Biochemist: The target is a DUF6876 domain-containing protein from Pseudomonadota: MDSSQLKHNMAQFTGTENYYRHVLSRMKYTDGVQFFAENAGGGAYWFLDIVGTELIEIQQSQPFISIKLRAQDNKADISATDGNDSPLYKRHIEFTDCPDGVWEFYLIDGIMLLTREY

The starting minibinder is: QDFYGPKPSGPGIRFFLDIAERASLALIEEFIEVLGEDLEKYADKLTPEQREYAATAYELSVRERERRLA

Backbone model:
């Protein structure tokens, strides 16, 4: 699924019917996040693994975390802020098949969701 | 109501290696606990690929804990 198709399909998630258990952590995630994880390139569960481990530890001191995955030319940068542009986390990804674009998420009370599902 | 998502992609275990190398010992202990639950308590809810990922991640977590405690 290319970037335009993925963006279009992700815009349809404005709420969630289900919560999914992350296999590696106690994080839960929404229908929209599951769709992204399954359809971004060959799959983006590696990204959920990073959020559910490295970012979930921050949740105790930061009840609201805004996450951006900036993918371009088979590379990506992950950044997270407290919703007021205060930086909490950065990581560079040297190789990914995630489609080009800026992909936005929240992590709230241990639940990863799309910004439109909030 | 809890559901398990689709299978991890092929790159998932490679990124787990990076996560485990950077994780605190406390986080590694949590990996072992959560993955142990998945493999023993929720095995029938996992796909074969999820089970393979969980088993591999569990072994890597145990190995990393041993490396740090040595």
């Amino acid at each position: 699924m290319d970037s335009s198709q993925l963006k279009h399909n992700m815009a349809q998630f404005t709420g969630t019917e289900n919560y999914y258990r992350h296999v590696l952590s106690r994080m839960k995630y929404t229908d929209g996040v599951q769709f992204f994880a399954e359809n971004a390139g060959g799959g983006a569960y590696w990204f959920l693994d990073i959020v559910g481990t490295e970012l979930i530890e921050i949740q105790q001191s930061q009840p609201f975390i805004s996450i951006k995955l900036r993918a371009q030319d088979n590379k990506a940068d992950i950044s997270a802020t407290d919703g007021n542009d205060s930086p909490l986390y950065k990581r560079h990804i040297e190789f990914t098949d995630c489609p080009d674009g800026v992909w936005e998420f929240y992590l709230i009370d241990g639940i990863m969701l799309l910004t439109r599902e909030y | 109501q809890d559901f398990y998502g689709p299978k991890p992609s092929g790159p998932g275990i490679r990124f787990f290696l990076d996560i485990a190398e950077r994780a605190s010992l406390a986080l590694i202990e949590e990996f072992i606990e959560v993955l142990g639950e998945d493999l023993e308590k929720y095995a029938d809810k996992l796909t074969p690929e999820q089970r393979e990922y969980a088993a591999t991640a569990y072994e890597l977590s145990v190995r990393e804990r041993e490396r740090r405690l040595a």

Structural biologist: Every structure and binding outcome here is a computer prediction, not a measurement.

Biochemist: Does the binder attach better after P11->M/L35->F?

Structural biologist: No, it is predicted to attach far less well. P11 in the binder's first helix only grazes target W46, while L35 in its second helix rests against target L24. The mutant has no reliable pose. An aromatic ring may crowd L24, but either change could be responsible.

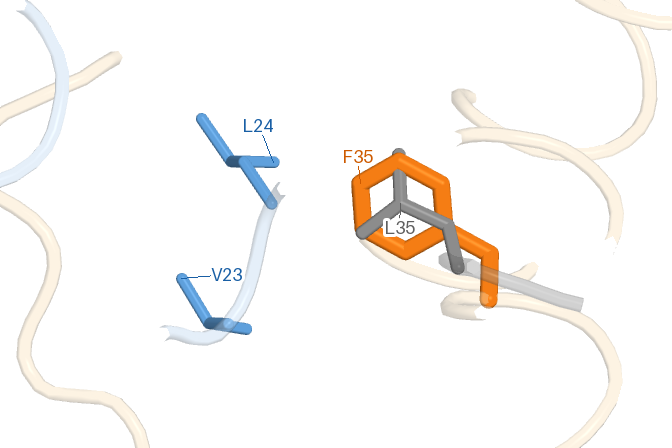
L35->F near target V23 and L24, with the old side chain gray, the new one orange and target residues blue. In every panel, a dashed line is a polar contact in that particular model; a bond that most other predictions lack is treated as absent in the text.

Biochemist: What is the expected outcome of V34->G/A54->R?

Structural biologist: Likely comparable to the starting design, which we keep. V34, in the second helix, lies against target L24, S25 and R26; glycine instead makes a backbone hydrogen bond to target R21. Position 54, in the third helix, only brushes target V23 either way. The pose shifts and binder D2 and F3 lose contacts, so gains and losses may cancel.

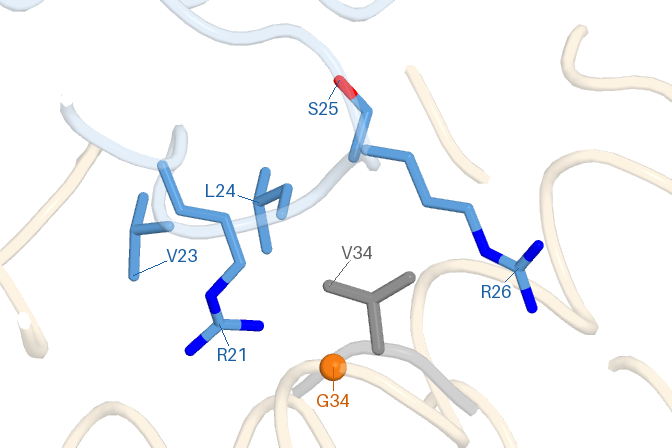
V34->G near target R21 and V23 to R26.

Biochemist: Might R22->W/E33->Y bind more poorly?

Structural biologist: Yes, much poorer binding is expected, with no dependable pose. R22 in the first helix forms a salt bridge with target E54, and E33 in the second forms one with target R26. Neutral rings can replace neither, which plausibly outweighs any relief of repulsion between R22 and target R91.

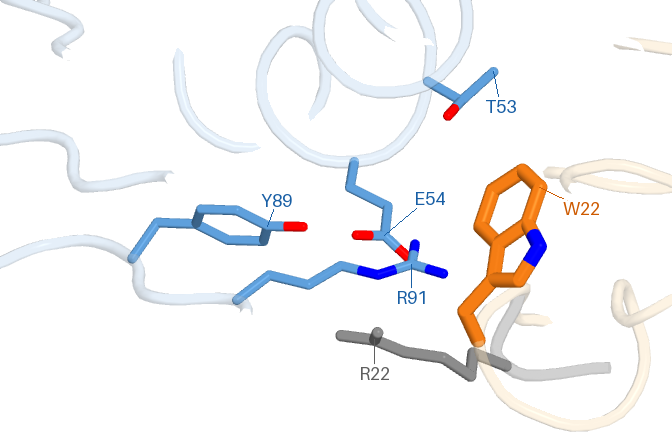
R22->W laid onto the earlier pose, near target T53, E54, Y89 and R91.

Biochemist: Is E33->L/L35->Y bad news for binding?

Structural biologist: Yes, very bad news in the prediction, which finds no settled pose. Leucine cannot pair with target R26, and tyrosine puts a bulky ring with a polar tip beside target L24. Their effects cannot be separated.

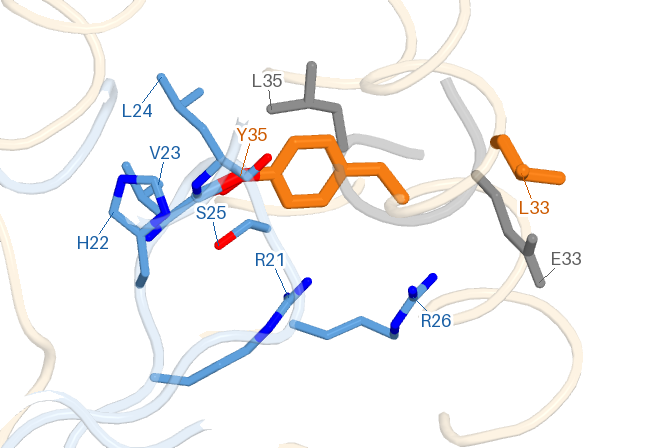
E33->L/L35->Y near target R21 to R26.

Biochemist: Is F15->M/F16->A worth pursuing?

Structural biologist: No, it is predicted to bind far worse and has no convincing pose. These first-helix rings cover target W46 and L24, respectively. A flexible methionine and a tiny alanine probably leave too much of that hydrophobic surface bare.

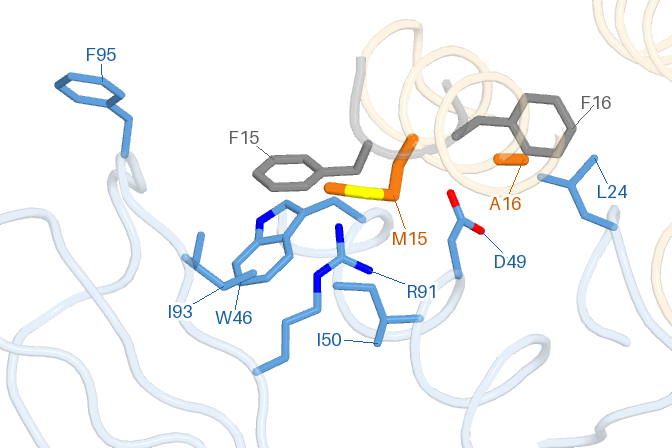
F15->M/F16->A near target L24, W46, D49 and I50.

Biochemist: Does D38->E make it attach better?

Structural biologist: No, predicted attachment is much weaker, without a trustworthy pose. D38 in the second helix pairs with target R21. Glutamate keeps the charge, so its extra length may be the problem.

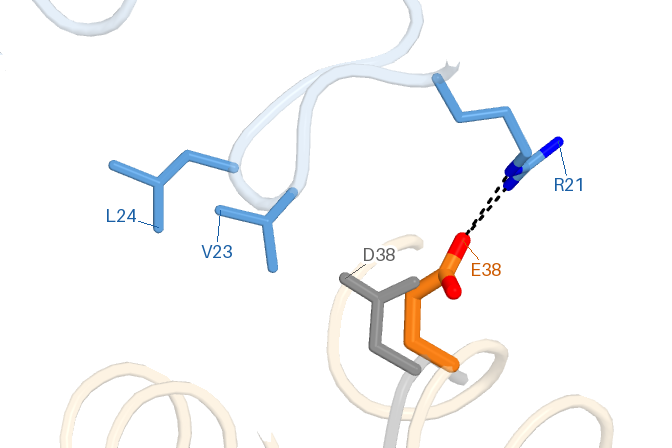
D38->E near target R21, V23 and L24.

Biochemist: What should we expect from F3->I?

Structural biologist: Likely improved binding, so this becomes the best design so far. F3, in the binder's opening loop, touches target N18 and Y20 and shares a backbone hydrogen bond with R21. Isoleucine holds no steady contact. Binder V34 gains a backbone bond to target R21, but D2, Y4 and G5 lose polar contacts. The contacts do not explain the gain.

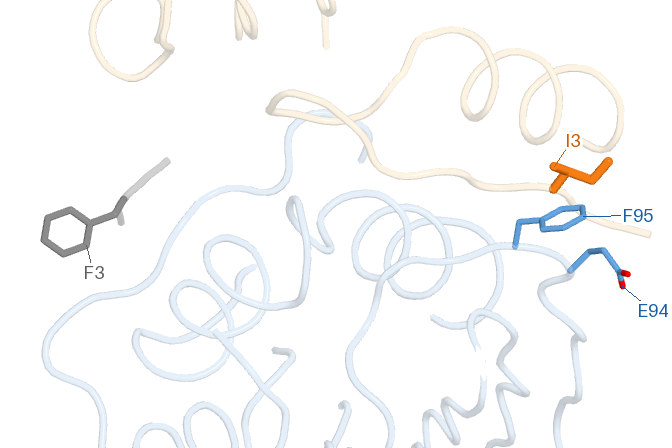
F3->I with the old binder laid onto the new pose, near target E94 and F95.

Biochemist: Would K7->R/Y42->N bind more poorly?

Structural biologist: Yes, far poorer binding is expected, and no clear pose emerges. Loop residue K7 leans on target Y45, and Y42 in the second helix leans on target R21. Arginine keeps the charge whereas asparagine gives up a ring, making Y42->N the likelier, though unproven, cause.

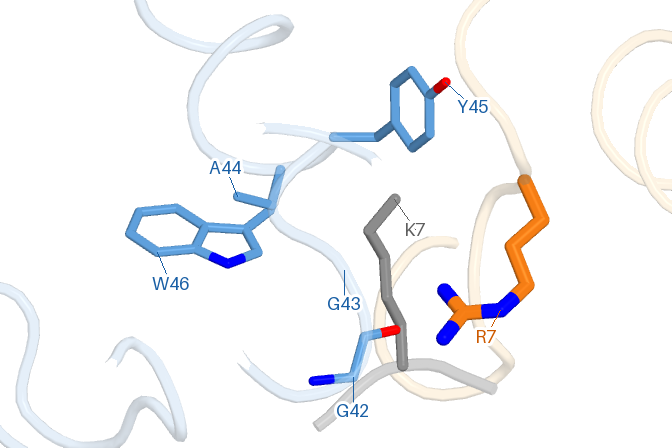
K7->R laid onto the earlier pose, near target G42 to W46.

Biochemist: Is P6->F/P11->Q bad news?

Structural biologist: No, it is predicted to be very good news, and both changes join the best design so far. Neither proline holds a steady contact in the F3->I design, nor does the new Q11. F6, however, nestles against target V23 and Y45, perhaps anchoring the opening loop. Binder I3 now reaches target N18, and Y4 contacts target R21 and V23, although V34 and D38 lose their bonds to R21.

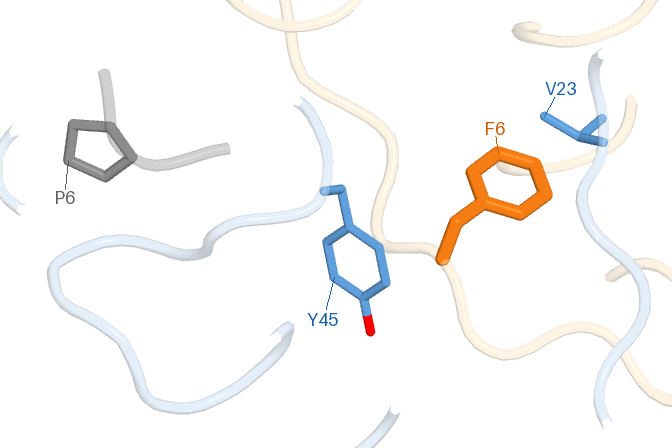
P6->F with the old binder laid onto the new pose, near target V23 and Y45.

Biochemist: Is D38->N worth taking further?

Structural biologist: No, modelled binding is far worse. D38 now only skims target R21 and V23, while asparagine hydrogen-bonds to R21 and the V23 backbone. Those added bonds do not explain the loss; perhaps a negative charge near R21 helps even without a steady salt bridge.

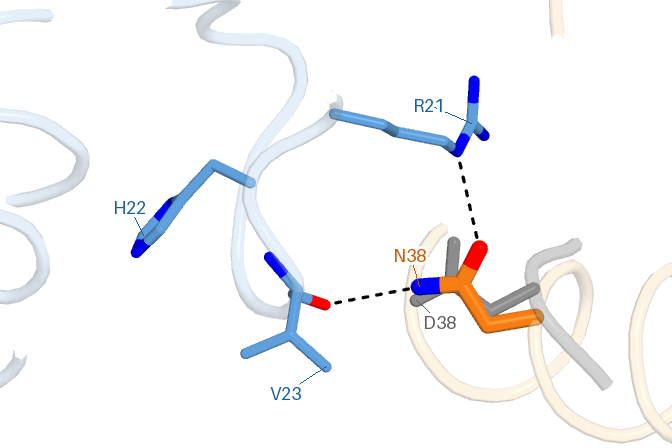
D38->N near target R21, H22 and V23.

Biochemist: Does Y42->N alone improve attachment?

Structural biologist: No, it is predicted to attach much less well. Tyrosine offers target R21 a broad face, which the short asparagine hardly reaches. Binder Y4, G5 and V34 also lose contacts, despite new polar ones from D38 and Y53. The ring probably supports this whole region, consistent with the earlier double mutant.

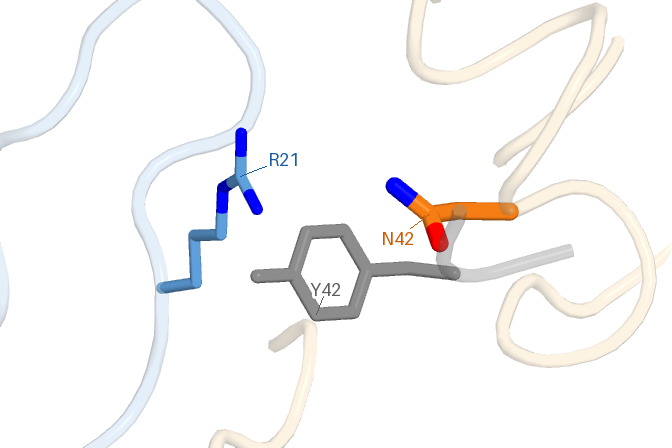
Y42->N beside target R21.

Biochemist: What is the outlook for E30->N/E33->L?

Structural biologist: Likely severely impaired relative to the best design so far. Both second-helix glutamates form salt bridges with target R26, and neither replacement keeps a steady contact. Binder F15 and D38 gain contacts, apparently too little to offset losing that charge pairing.

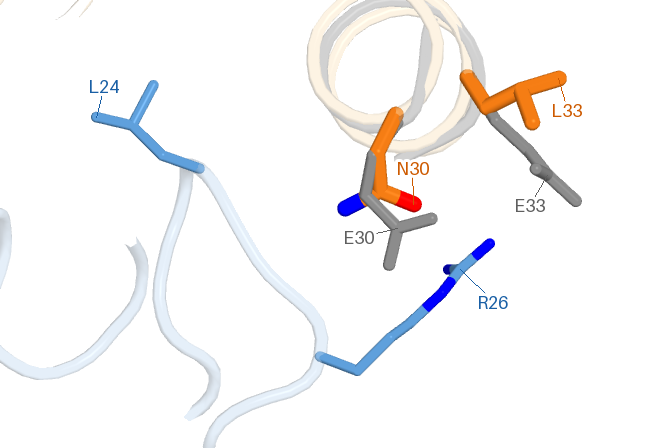
E30->N/E33->L near target L24 and R26.

Biochemist: Might V34->A weaken binding?

Structural biologist: Yes, a large loss is expected, with no reliable pose. Alanine has less surface to set against target L24, S25 and R26. Size cannot be the whole story, since glycine was tolerated earlier, though with A54->R, a different opening loop and a shifted pose.

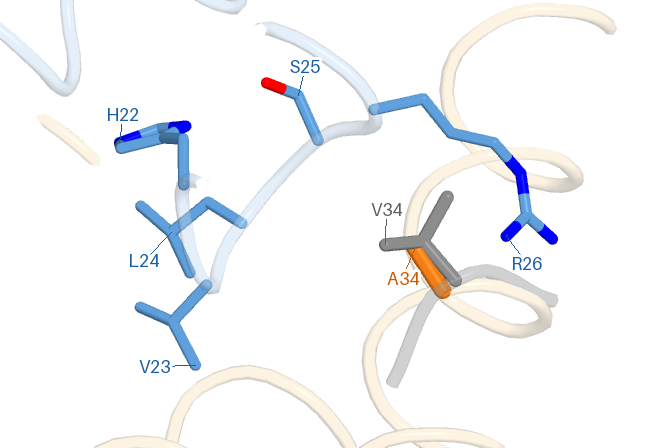
V34->A near target H22 to R26.

Biochemist: Does D2->E/Y4->F spell trouble?

Structural biologist: Yes, serious trouble for predicted binding. In the opening loop, D2 forms a salt bridge with target R21 and Y4 hydrogen-bonds to it. E2 and F4 still touch R21, and F4 still meets target V23, but both polar links vanish. Their loss is the likely cause, though contacts also shift at binder F15, I19 and D38.

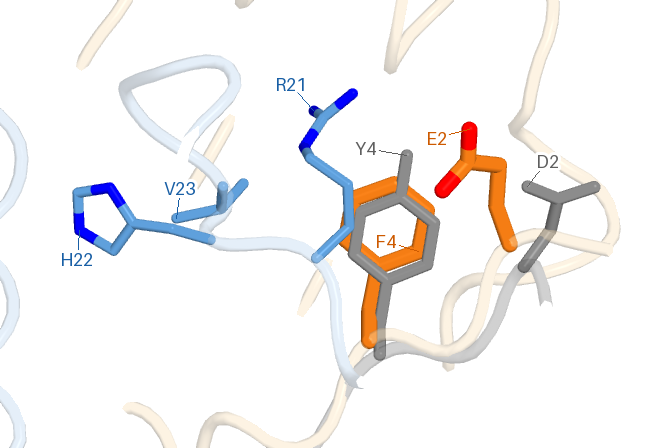
D2->E/Y4->F near target R21, H22 and V23.

Biochemist: Is F6->S worth pursuing?

Structural biologist: No, it is computed to bind far worse. Serine scarcely reaches target V23 and Y45, which the ring covered, and binder I3 loses its backbone bond to target R21. This isolates position 6 and supports the idea that its ring anchors the loop.

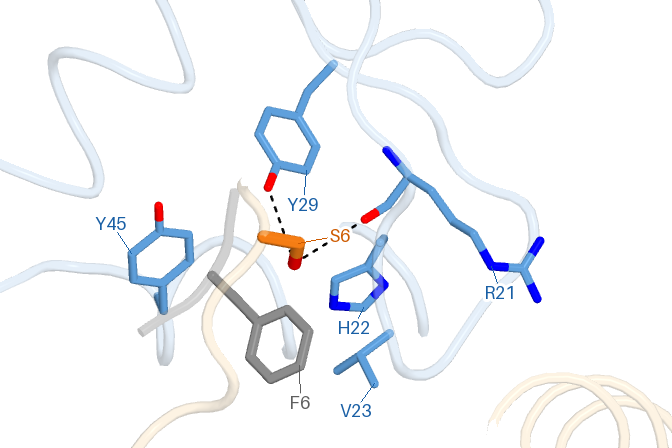
F6->S near target R21, V23, Y29 and Y45.

Biochemist: Does L35->V help it attach?

Structural biologist: No, predicted attachment falls sharply and the pose becomes uncertain. L35 now sits against both target V23 and L24. Valine is shorter and less suited to a helix. As the mutants with rings here also fared badly, leucine's particular shape may matter.

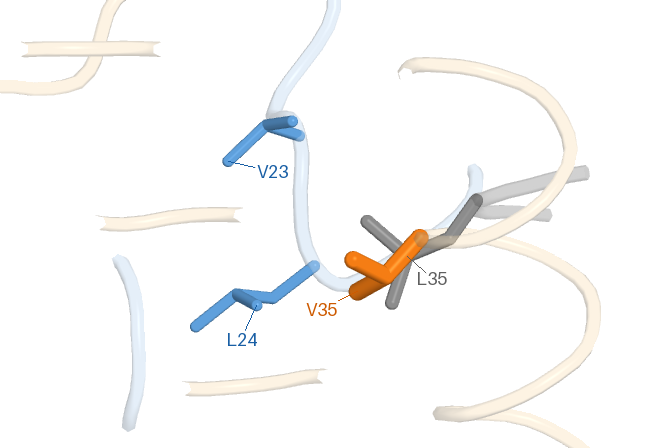
L35->V near target V23 and L24.

Biochemist: What outcome is expected for E37->D?

Structural biologist: Likely greatly impaired binding. E37 in the second helix forms a salt bridge with target R26, while aspartate merely grazes target R21. The charge is unchanged, so the shorter reach is the probable cause.

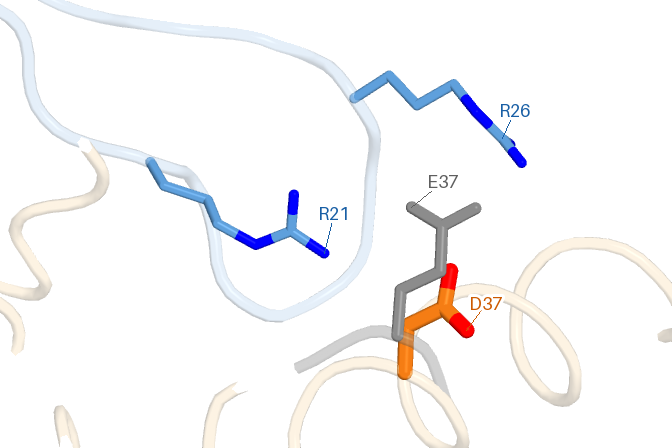
E37->D near target R21 and R26.

Biochemist: Could G5->Y bind more poorly?

Structural biologist: Yes, much poorer binding is expected, with no dependable pose. The backbone of loop residue G5 hydrogen-bonds to target Q34 and Y45. That close approach may leave no room for a ring, or require a bend that glycine makes most easily.

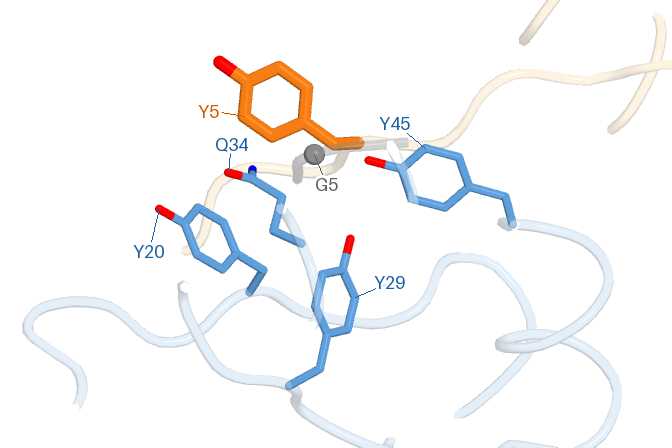
G5->Y near target Y20, Y29, Q34 and Y45.

Biochemist: Is K7->R/F31->I bad news?

Structural biologist: No, the prediction is good news, and both changes are kept. R7 retains lysine's contact with target Y45, adding a salt bridge to target E38 and hydrogen bonds to the backbone of E38 and G42. Position 31, in the second helix, touches target T53 either way. Arginine's branched tip can donate several hydrogen bonds and plausibly explains the gain, but neither change appears alone.

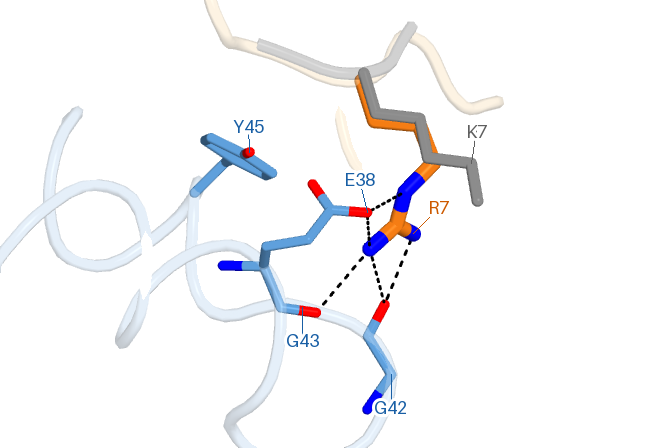
K7->R near target E38, G42, G43 and Y45.

Biochemist: Which design is best overall?

Structural biologist: The one carrying F3->I/P6->F/K7->R/P11->Q/F31->I, with a confidently modelled interface and far better predicted binding than the start: QDIYGFRPSGQGIRFFLDIAERASLALIEEIIEVLGEDLEKYADKLTPEQREYAATAYELSVRERERRLA

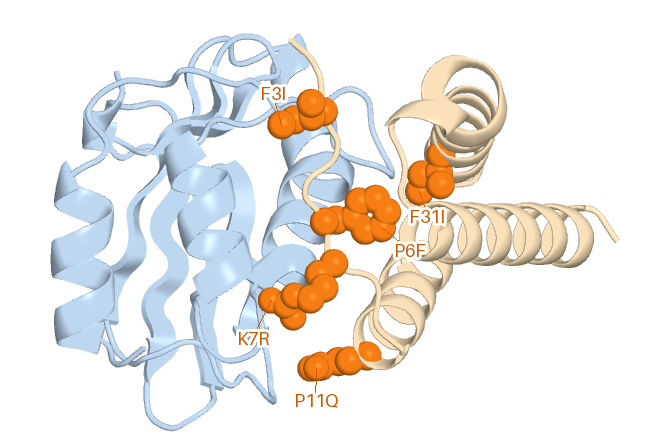
The final complex, with the target pale blue, the binder pale orange and side chains that differ from the start as orange spheres.

Biochemist: What does this target want from a binder?

Structural biologist: The predictions favor surrounding the target loop from R21 to R26. Its R21 is met by binder D2, Y4 and the Y42 ring, with aspartate preferred nearby at 38. Its R26 draws glutamates at binder positions 30, 33 and 37. Between them, target V23 and L24 suit hydrophobic side chains: F6, F16, V34 and L35.

In the binder's opening loop, the predictions favor glycine at 5, a ring at 6 and probably arginine at 7, around target Q34, E38 and Y45. The best design also keeps F15 against target W46 and I50, I19 and I31 against T53, and salt bridges from D18 to target R91 and R22 to target E54, though these are not tested singly.

The predictions argue against removing the acids facing R26, shrinking the rings at 6 or 42, or adding bulk at 5. Even similar residues are risky, as D38->E, E37->D and L35->V each bring a large predicted loss, suggesting that reach and shape matter as well as charge and hydrophobicity.